Nonpolar side chains can shed water favorably when a partner covers them, whereas charged ones must be compensated for the water they lose. The site considered here, on a polyketide cyclase/dehydrase, mixed both kinds across helices, strands and loops, and a nanobody (VHH) had to accommodate them together.

The target sequence was: MKEIRTEIVIDAAVNEVWSILTDFSRHGEWNPFIRKVSGELCQGAQLQVVLGPPGKRAMRFKPIVQLVEPEKAFRWLGHLFVSGLFDGEHIFELETAGKNATRFIQREKFNGILVGIFRKSLDTDIKSGFIAMNEALKKEAEKSSRQS

The starting nanobody was: DVQLVESGGGLVQPGGSLRLSCAASGFTLGNWLMGWFRQAPGKEREFIGAIRTSTGRTYYAVSEKGRFTISRDNSKNTLYLQMNSLRPEDTAVYYCAAHDLDGRYGPPFIGFQYWGQGTLVTVSS

This is the structural model for those sequences.
């Protein structure tokens, strides 16, 4: 099993970060890594996700929502092609970091027979995509916080 | 353009053996991940195994339990699947798939980029 973990502190309240993160209709406007998300954020629902690290071809996934804890976390589990080959559980977590600050943690746990052969792409292309998304979410949330 | 053509499918009795071939064209190098998948009627596509063509290193699904062997002949650009001790449950369309590990035939990302059209294997008395 392989895990990629990134985090960032966002100068906005948890509810504001959560609102931006879960407004799937607007992901394409700010998110350079997860280009499109559609579907309902509820446990057991199947989403459609278009994922593309910066500079790479976008890929389409249909993950299943595993957990939703409002203003705290949500997770989805998907796979490339068939289950067991390359599975990913994508995890979004929010923790308060003060009255108007949020620690945003983005993780993914990879399992499957072919995870090892793609390790370089995970450590470079995928991790960089997470970091780019973190910075974009920070920018979007801090802009919205000032307006309120 | 990369093309994959499977052959060698057919009707075989339980307990029998069969060797499938996957002829590749459009290849210029041997640094590919190539794999075999199958799809039985009414079921999802199932991973059998893969081979890194430059090294010959193989990866197998746990469920195959050593009955199936993947090999390749880089000089012929051909991938093989040797299937032994066949059972009715092995009846499926078998697919060859390929991924360019050097990224020359498409953006290097995760998964298989090219697929054959499949060859039917029927295991029946």

All structures were computed, and each change in binding reflects how a prediction model judged that variant's interface, with nothing measured. Residues are numbered sequentially along each chain, not by an antibody scheme. Each variant was made from, and compared with, the best design so far, called the reference.

The first change was Leu33→Asp/Ile110→Thr, in the binder's CDR1 and CDR3 loops respectively, and the predicted hold on the target was looser. Neither the start nor this variant could be placed confidently on the target, so no contact explained the loss. Both mutations made a nonpolar position more polar, but their effects could not be separated. The start remained the reference.

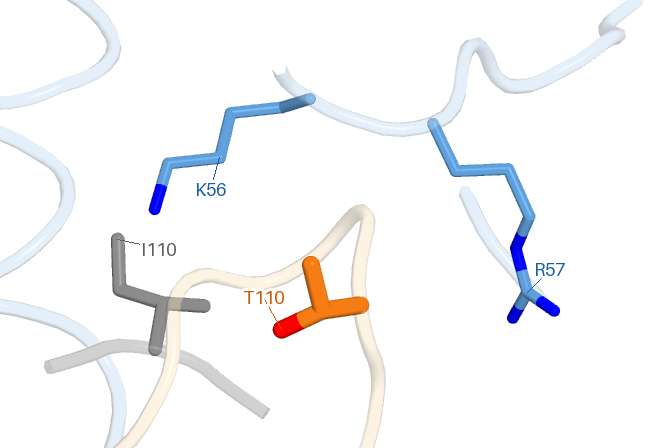
Ile110→Thr near target Lys56 and Arg57, with the old binder laid onto the new pose, the old side chain gray, the new one orange and target residues blue. Only one of the repeated predictions is pictured each time, with dashes for its possible hydrogen bonds; a bond that most other predictions lack is treated as absent in the text.

With Arg52→Ile/Ile110→Met in place, modelled binding was about the same as for the reference. Ile52, in the binder's CDR2, found no consistent partner, while the flexible Met110 lay against target Pro53 and Lys56. The pair brought no net benefit and was not kept.

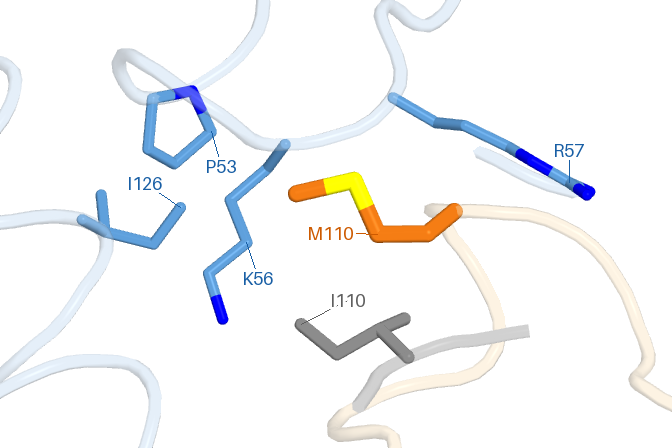
Ile110→Met in overlay, with target Pro53, Lys56, Arg57 and Ile126.

The Ile110→Phe variant kept its predicted affinity. The new ring rested on Met59, in a target strand. Aromatic rings generally pair well with methionine, but a plausible contact did not amount to an improvement here.

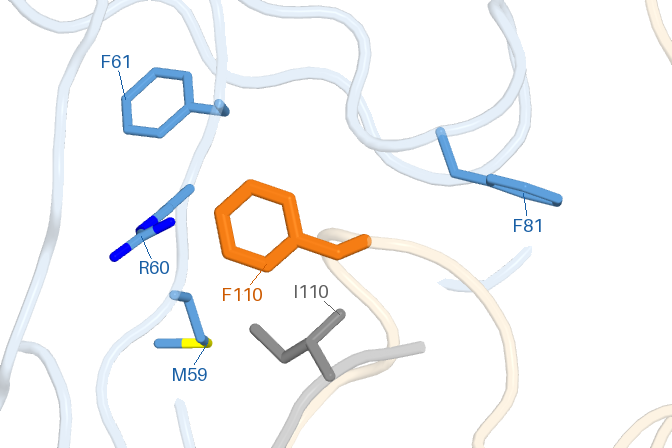
Ile110→Phe in overlay, beside target Met59, Arg60, Phe61 and Phe81.

Ile110→Leu was evaluated next, and this binder was expected to bind as strongly as the reference. Leucine moved the side chain's branch point while preserving its size and nonpolar character, and the binder's placement stayed uncertain.

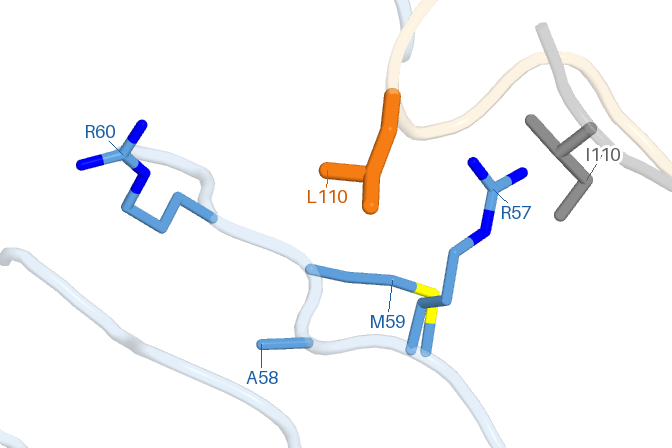
Ile110→Leu in overlay, alongside target Arg57, Ala58, Met59 and Arg60.

The change Ile110→Tyr left the computed hold neither tighter nor looser. Tyrosine touched target Ala58 and Met59, the latter also being phenylalanine's partner. Adding a hydroxyl to the ring offered no evident advantage.

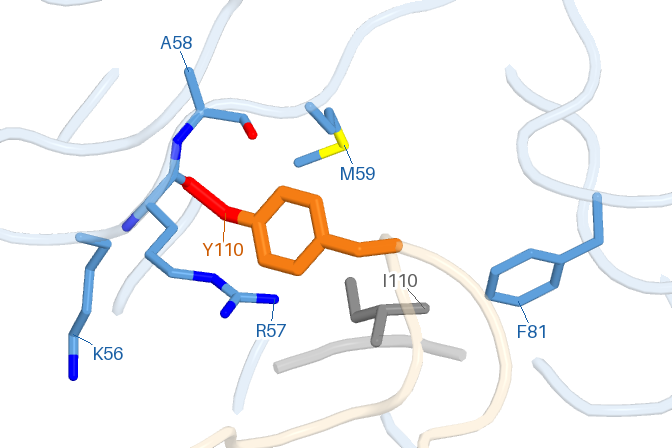
Ile110→Tyr in overlay, with target residues including Ala58 and Met59.

With Phe109→Tyr in place, one position earlier in CDR3, predicted binding was about the same as for the reference. The ring settled against Leu51 and Phe61, both nonpolar residues in target strands. Without a trustworthy pose for the start, there was no telling whether these contacts were new, and phenylalanine was retained.

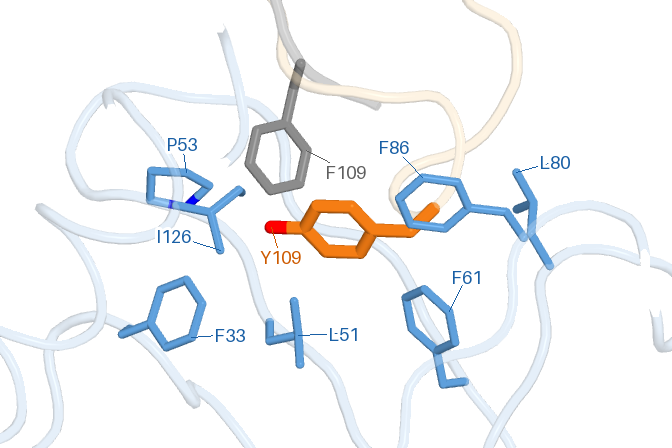
Phe109→Tyr in overlay, among target residues including Leu51, Phe61 and Phe86.

The Leu33→Arg variant lost predicted affinity. There was no reliable pose from which to read contacts. Still, both variants that put a charge at binder position 33 had fared worse, whatever its sign. This suggested a preference for a nonpolar side chain, although only arginine was tested alone.

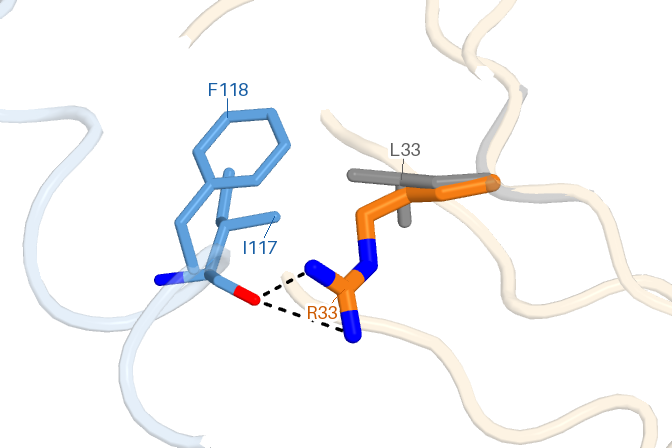
Leu33→Arg in overlay, near target Ile117 and Phe118.

When Phe109→Leu was evaluated, the binder was computed to bind about as strongly as the reference. The mutation exchanged an aromatic ring for a smaller branched side chain. Since neither design had a settled pose, the tie was weak evidence that the two were interchangeable.

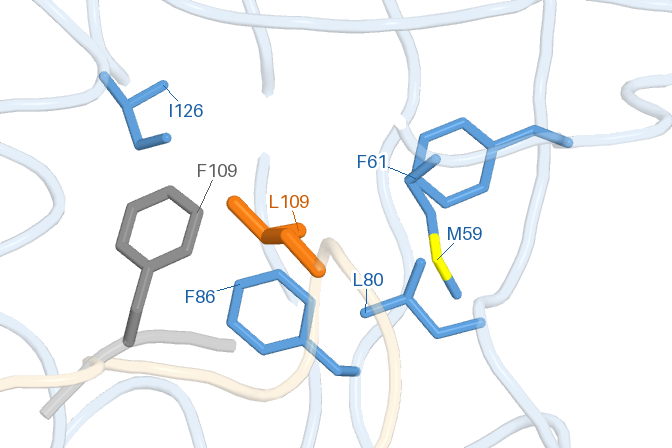
Phe109→Leu in overlay, with target Met59, Phe61, Leu80, Phe86 and Ile126.

The next change, Ile110→Asp, made the modelled hold neither tighter nor looser. Burying a carboxylate is usually costly, so this position may not yet have been firmly buried. The placement was too uncertain to check that inference.

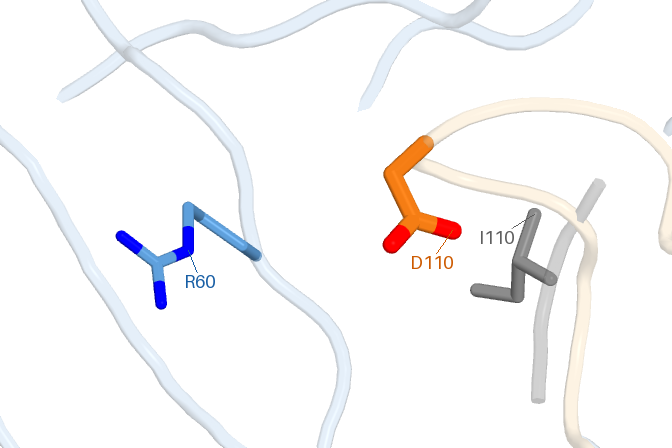
Ile110→Asp in overlay, near target Arg60.

With Phe109→Tyr/Gly111→Val in place, expected binding was much like that of the reference. Valine restricts a backbone more than glycine does, yet this CDR3 pair gave the binder no well-defined position on the target. Tyrosine alone had been neutral, and valine appeared to add little to it.

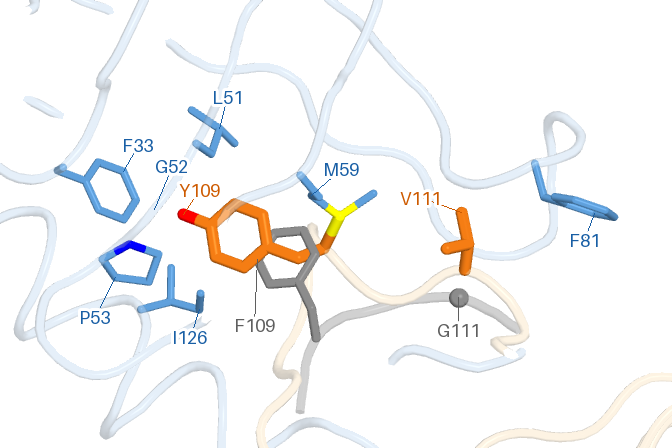
Phe109→Tyr/Gly111→Val in overlay, with target residues including Leu51, Pro53, Met59 and Phe81.

The Ile110→Val variant retained its computed affinity. Trimming one carbon left the pose unresolved. Small, large, aromatic and acidic replacements at binder position 110 had all made little difference on their own, and the start was still the reference.

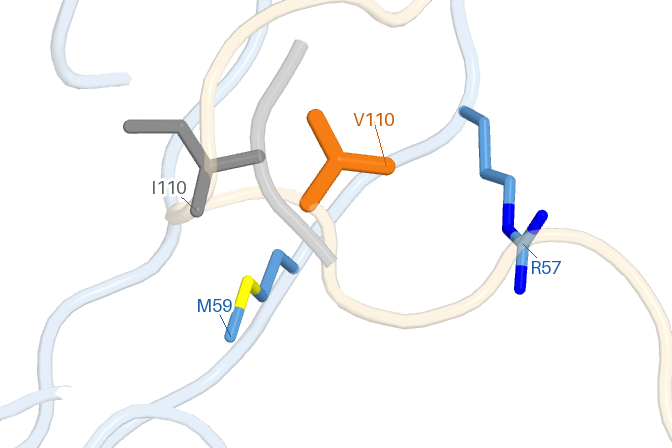
Ile110→Val in overlay, beside target Arg57 and Met59.

Pro108→Asn was evaluated, and this binder was predicted to bind more strongly than the reference. The complex now had a defined pose, in which Asn108 of CDR3 formed a hydrogen bond to Arg57 in a target loop. Proline constrains the backbone and has no polar side-chain group, so the gain may have come from the new bond, from a loop freer to fit the target, or from both. This variant became the reference.

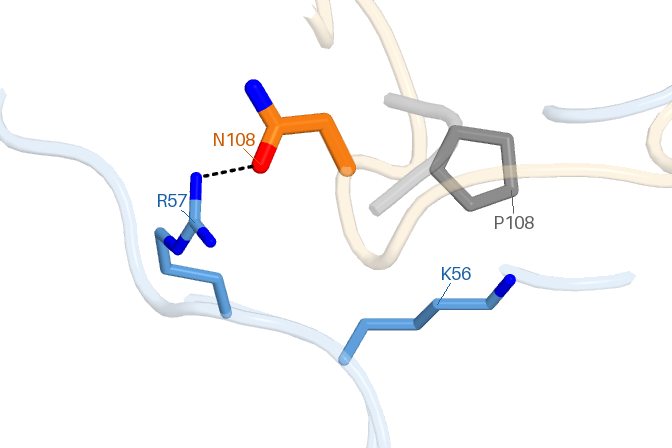
Pro108→Asn, with target Lys56 and Arg57.

The change Asp102→Trp/Phe112→Trp, both in CDR3, made the predicted hold far looser. In the reference, binder Asp102 only grazed target Lys120, while binder Phe112 rested on target Phe81. With two tryptophans, the binder could no longer be placed with confidence. Their bulk may have disturbed the loop or its fit, but neither could be blamed individually, and both were discarded.

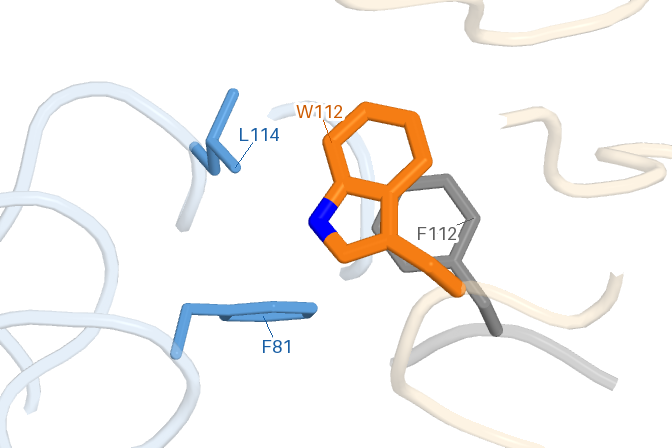
Phe112→Trp, near target Phe81 and Leu114.

With Gln113→Asp in place, modelled binding was stronger than for the reference. Neither side chain at this CDR3 position touched the target consistently, so direct contacts did not explain the result. Elsewhere, binder Arg52 came to lie against Ile117 in a target helix, which hinted at an indirect effect on loop shape or binder orientation. Asp113 joined Asn108 in the new reference.

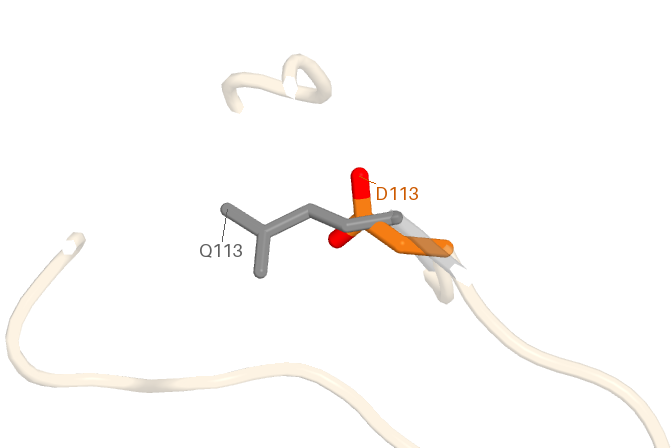
Gln113→Asp, with no target residue close enough to be drawn.

The Leu101→Phe variant suffered a large loss of predicted affinity. Leu101, in CDR3, had rested on target Ile117, and phenylalanine reached both Ile117 and its neighbor Phe118. Meanwhile, binder Phe109 lost its contact with target Leu51. The larger ring may have pushed the loop out of its best fit, so that a local contact was gained at a cost elsewhere. Leucine was kept.

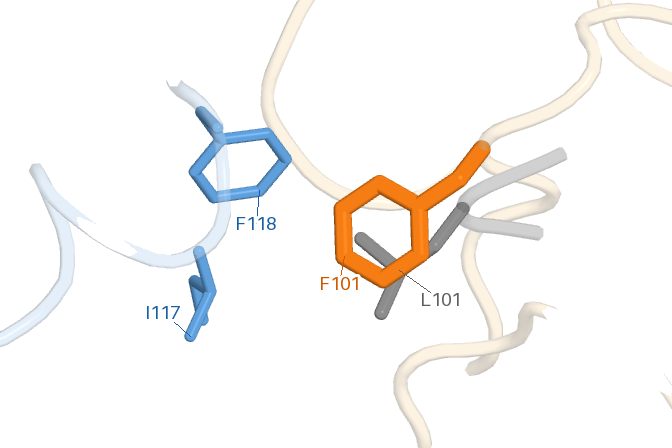
Leu101→Phe, beside target Ile117 and Phe118.

On evaluation, the Phe109→Met binder was expected to bind more weakly than the reference. Phenylalanine had nestled among target Leu51, Gly52, Pro53, Lys56, Met59, Asp125 and Ile126, with a backbone hydrogen bond to target Ser121. Methionine preserved that bond and most of the packing, and also leaned on Ser121, but no longer reached Leu51 or Gly52.

Other contacts shifted too. Binder Tyr59 met target Ile113, while binder Ile110 parted from target Met59 and binder Trp115 from target Phe81. A broad, rigid ring probably filled this space better than a slender, flexible chain, and the reference was unchanged.

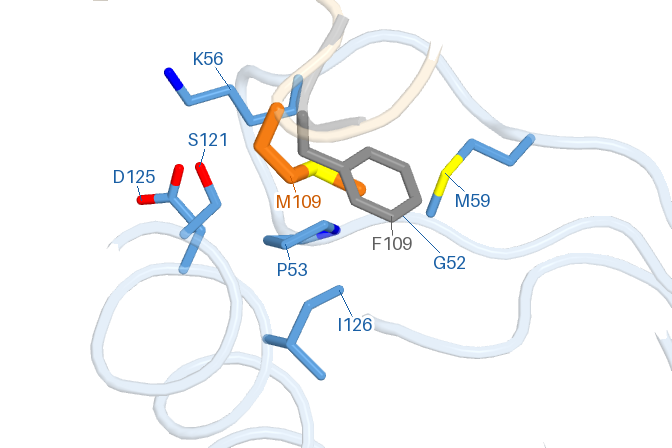
Phe109→Met, among target Gly52, Pro53, Lys56, Met59, Ser121, Asp125 and Ile126.

The change Pro107→Ser/Asn108→Met made the computed hold tighter. Serine gave up proline's packing on target Arg57 but preserved the hydrogen bond between the two backbones. Binder Asn108, despite its earlier hydrogen bond, only brushed Arg57 in the current reference, whereas Met108 lay against both Arg57 and target Met59.

Methionine can cover the hydrocarbon stretch of an arginine as well as another methionine, which offered a plausible reason for the gain. Removing the proline might also have relaxed CDR3, however, and neither mutation was tested alone. Both were carried into the reference.

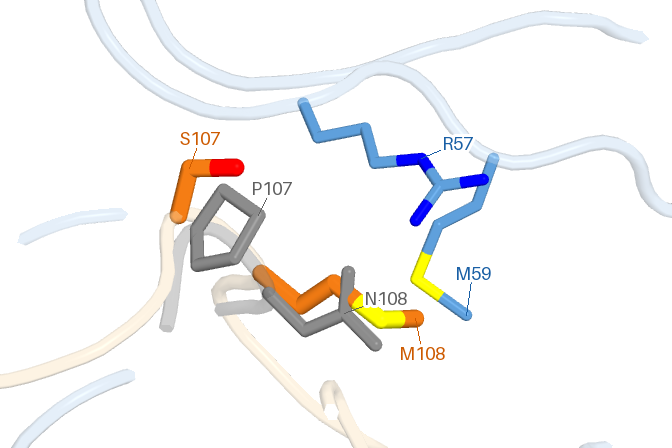
Pro107→Ser/Asn108→Met, with target Arg57 and Met59.

With Ser107→Tyr/Phe109→Arg in place, predicted binding was far weaker than for the reference. Binder Tyr107 only skimmed target Lys56 and Arg57, and the backbone bond to Arg57 was gone. Binder Arg109 kept the bond to target Ser121 and formed a salt bridge with target Asp125, but Asp125 was all that remained of phenylalanine's packing partners.

Binder Ile110 picked up contacts with target Leu122 and Ile126. These and the salt bridge apparently could not repay what was lost, although the damage could not be divided between the two mutations. The pair was rejected.

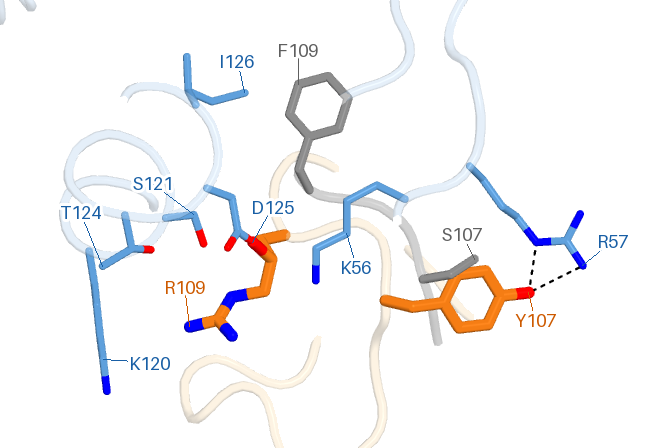
Ser107→Tyr/Phe109→Arg, with target residues including Lys56, Arg57, Ser121 and Asp125.

The best design overall carried Pro107→Ser/Pro108→Met/Gln113→Asp relative to the start. It was predicted to bind far better than the start, with moderate confidence in its modelled interface.

Its sequence was: DVQLVESGGGLVQPGGSLRLSCAASGFTLGNWLMGWFRQAPGKEREFIGAIRTSTGRTYYAVSEKGRFTISRDNSKNTLYLQMNSLRPEDTAVYYCAAHDLDGRYGSMFIGFDYWGQGTLVTVSS

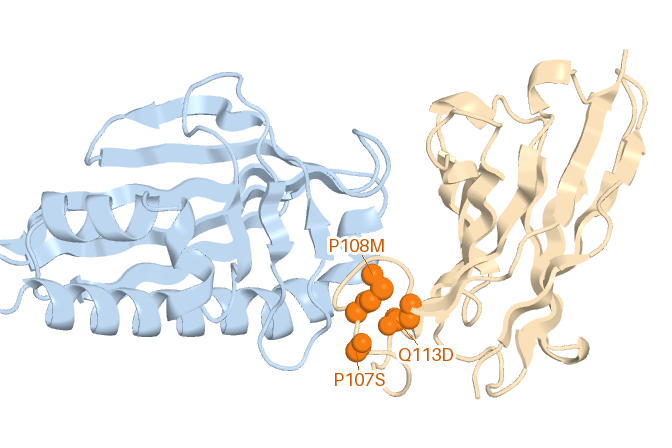
The whole final complex, with the target pale blue, the binder pale orange and the side chains that differ from the start as orange spheres.

Taken together, the predictions favored a largely nonpolar interface built around CDR3. Binder Phe109 lay between the target's Leu51, Pro53 and Met59 on the one hand and its helical Asp125 and Ile126 on the other. Beside it, binder Met108 covered target Arg57 and Met59, while backbone hydrogen bonds tied binder positions 107 and 109 to target Arg57 and Ser121. Binder Ile110 touched target Met59, Leu80, Phe86 and Phe118. Its tolerance of mutation had been seen only before the pose was defined, so a nonpolar residue remained the natural fit there.

A second group of binder residues, Leu33, Arg52, Tyr59, His99 and Leu101, together covered the target's helical Leu114, Ile117 and Phe118. The framework contributed as well, with binder Phe47 on target Leu85 and Leu114, and binder Phe37 and Trp115 joining CDR3's Phe112 around target Phe81.

For this target, then, the predictions favored phenylalanine at binder position 109, leucines at 33 and 101, serine and methionine in place of the prolines at 107 and 108, and aspartate at 113 despite its lack of a direct partner. They disfavored a charge at 33, an aromatic ring in place of Leu101, paired tryptophans at 102 and 112, and a combination that gained a salt bridge while giving up the packing at 109 and the backbone bond at 107.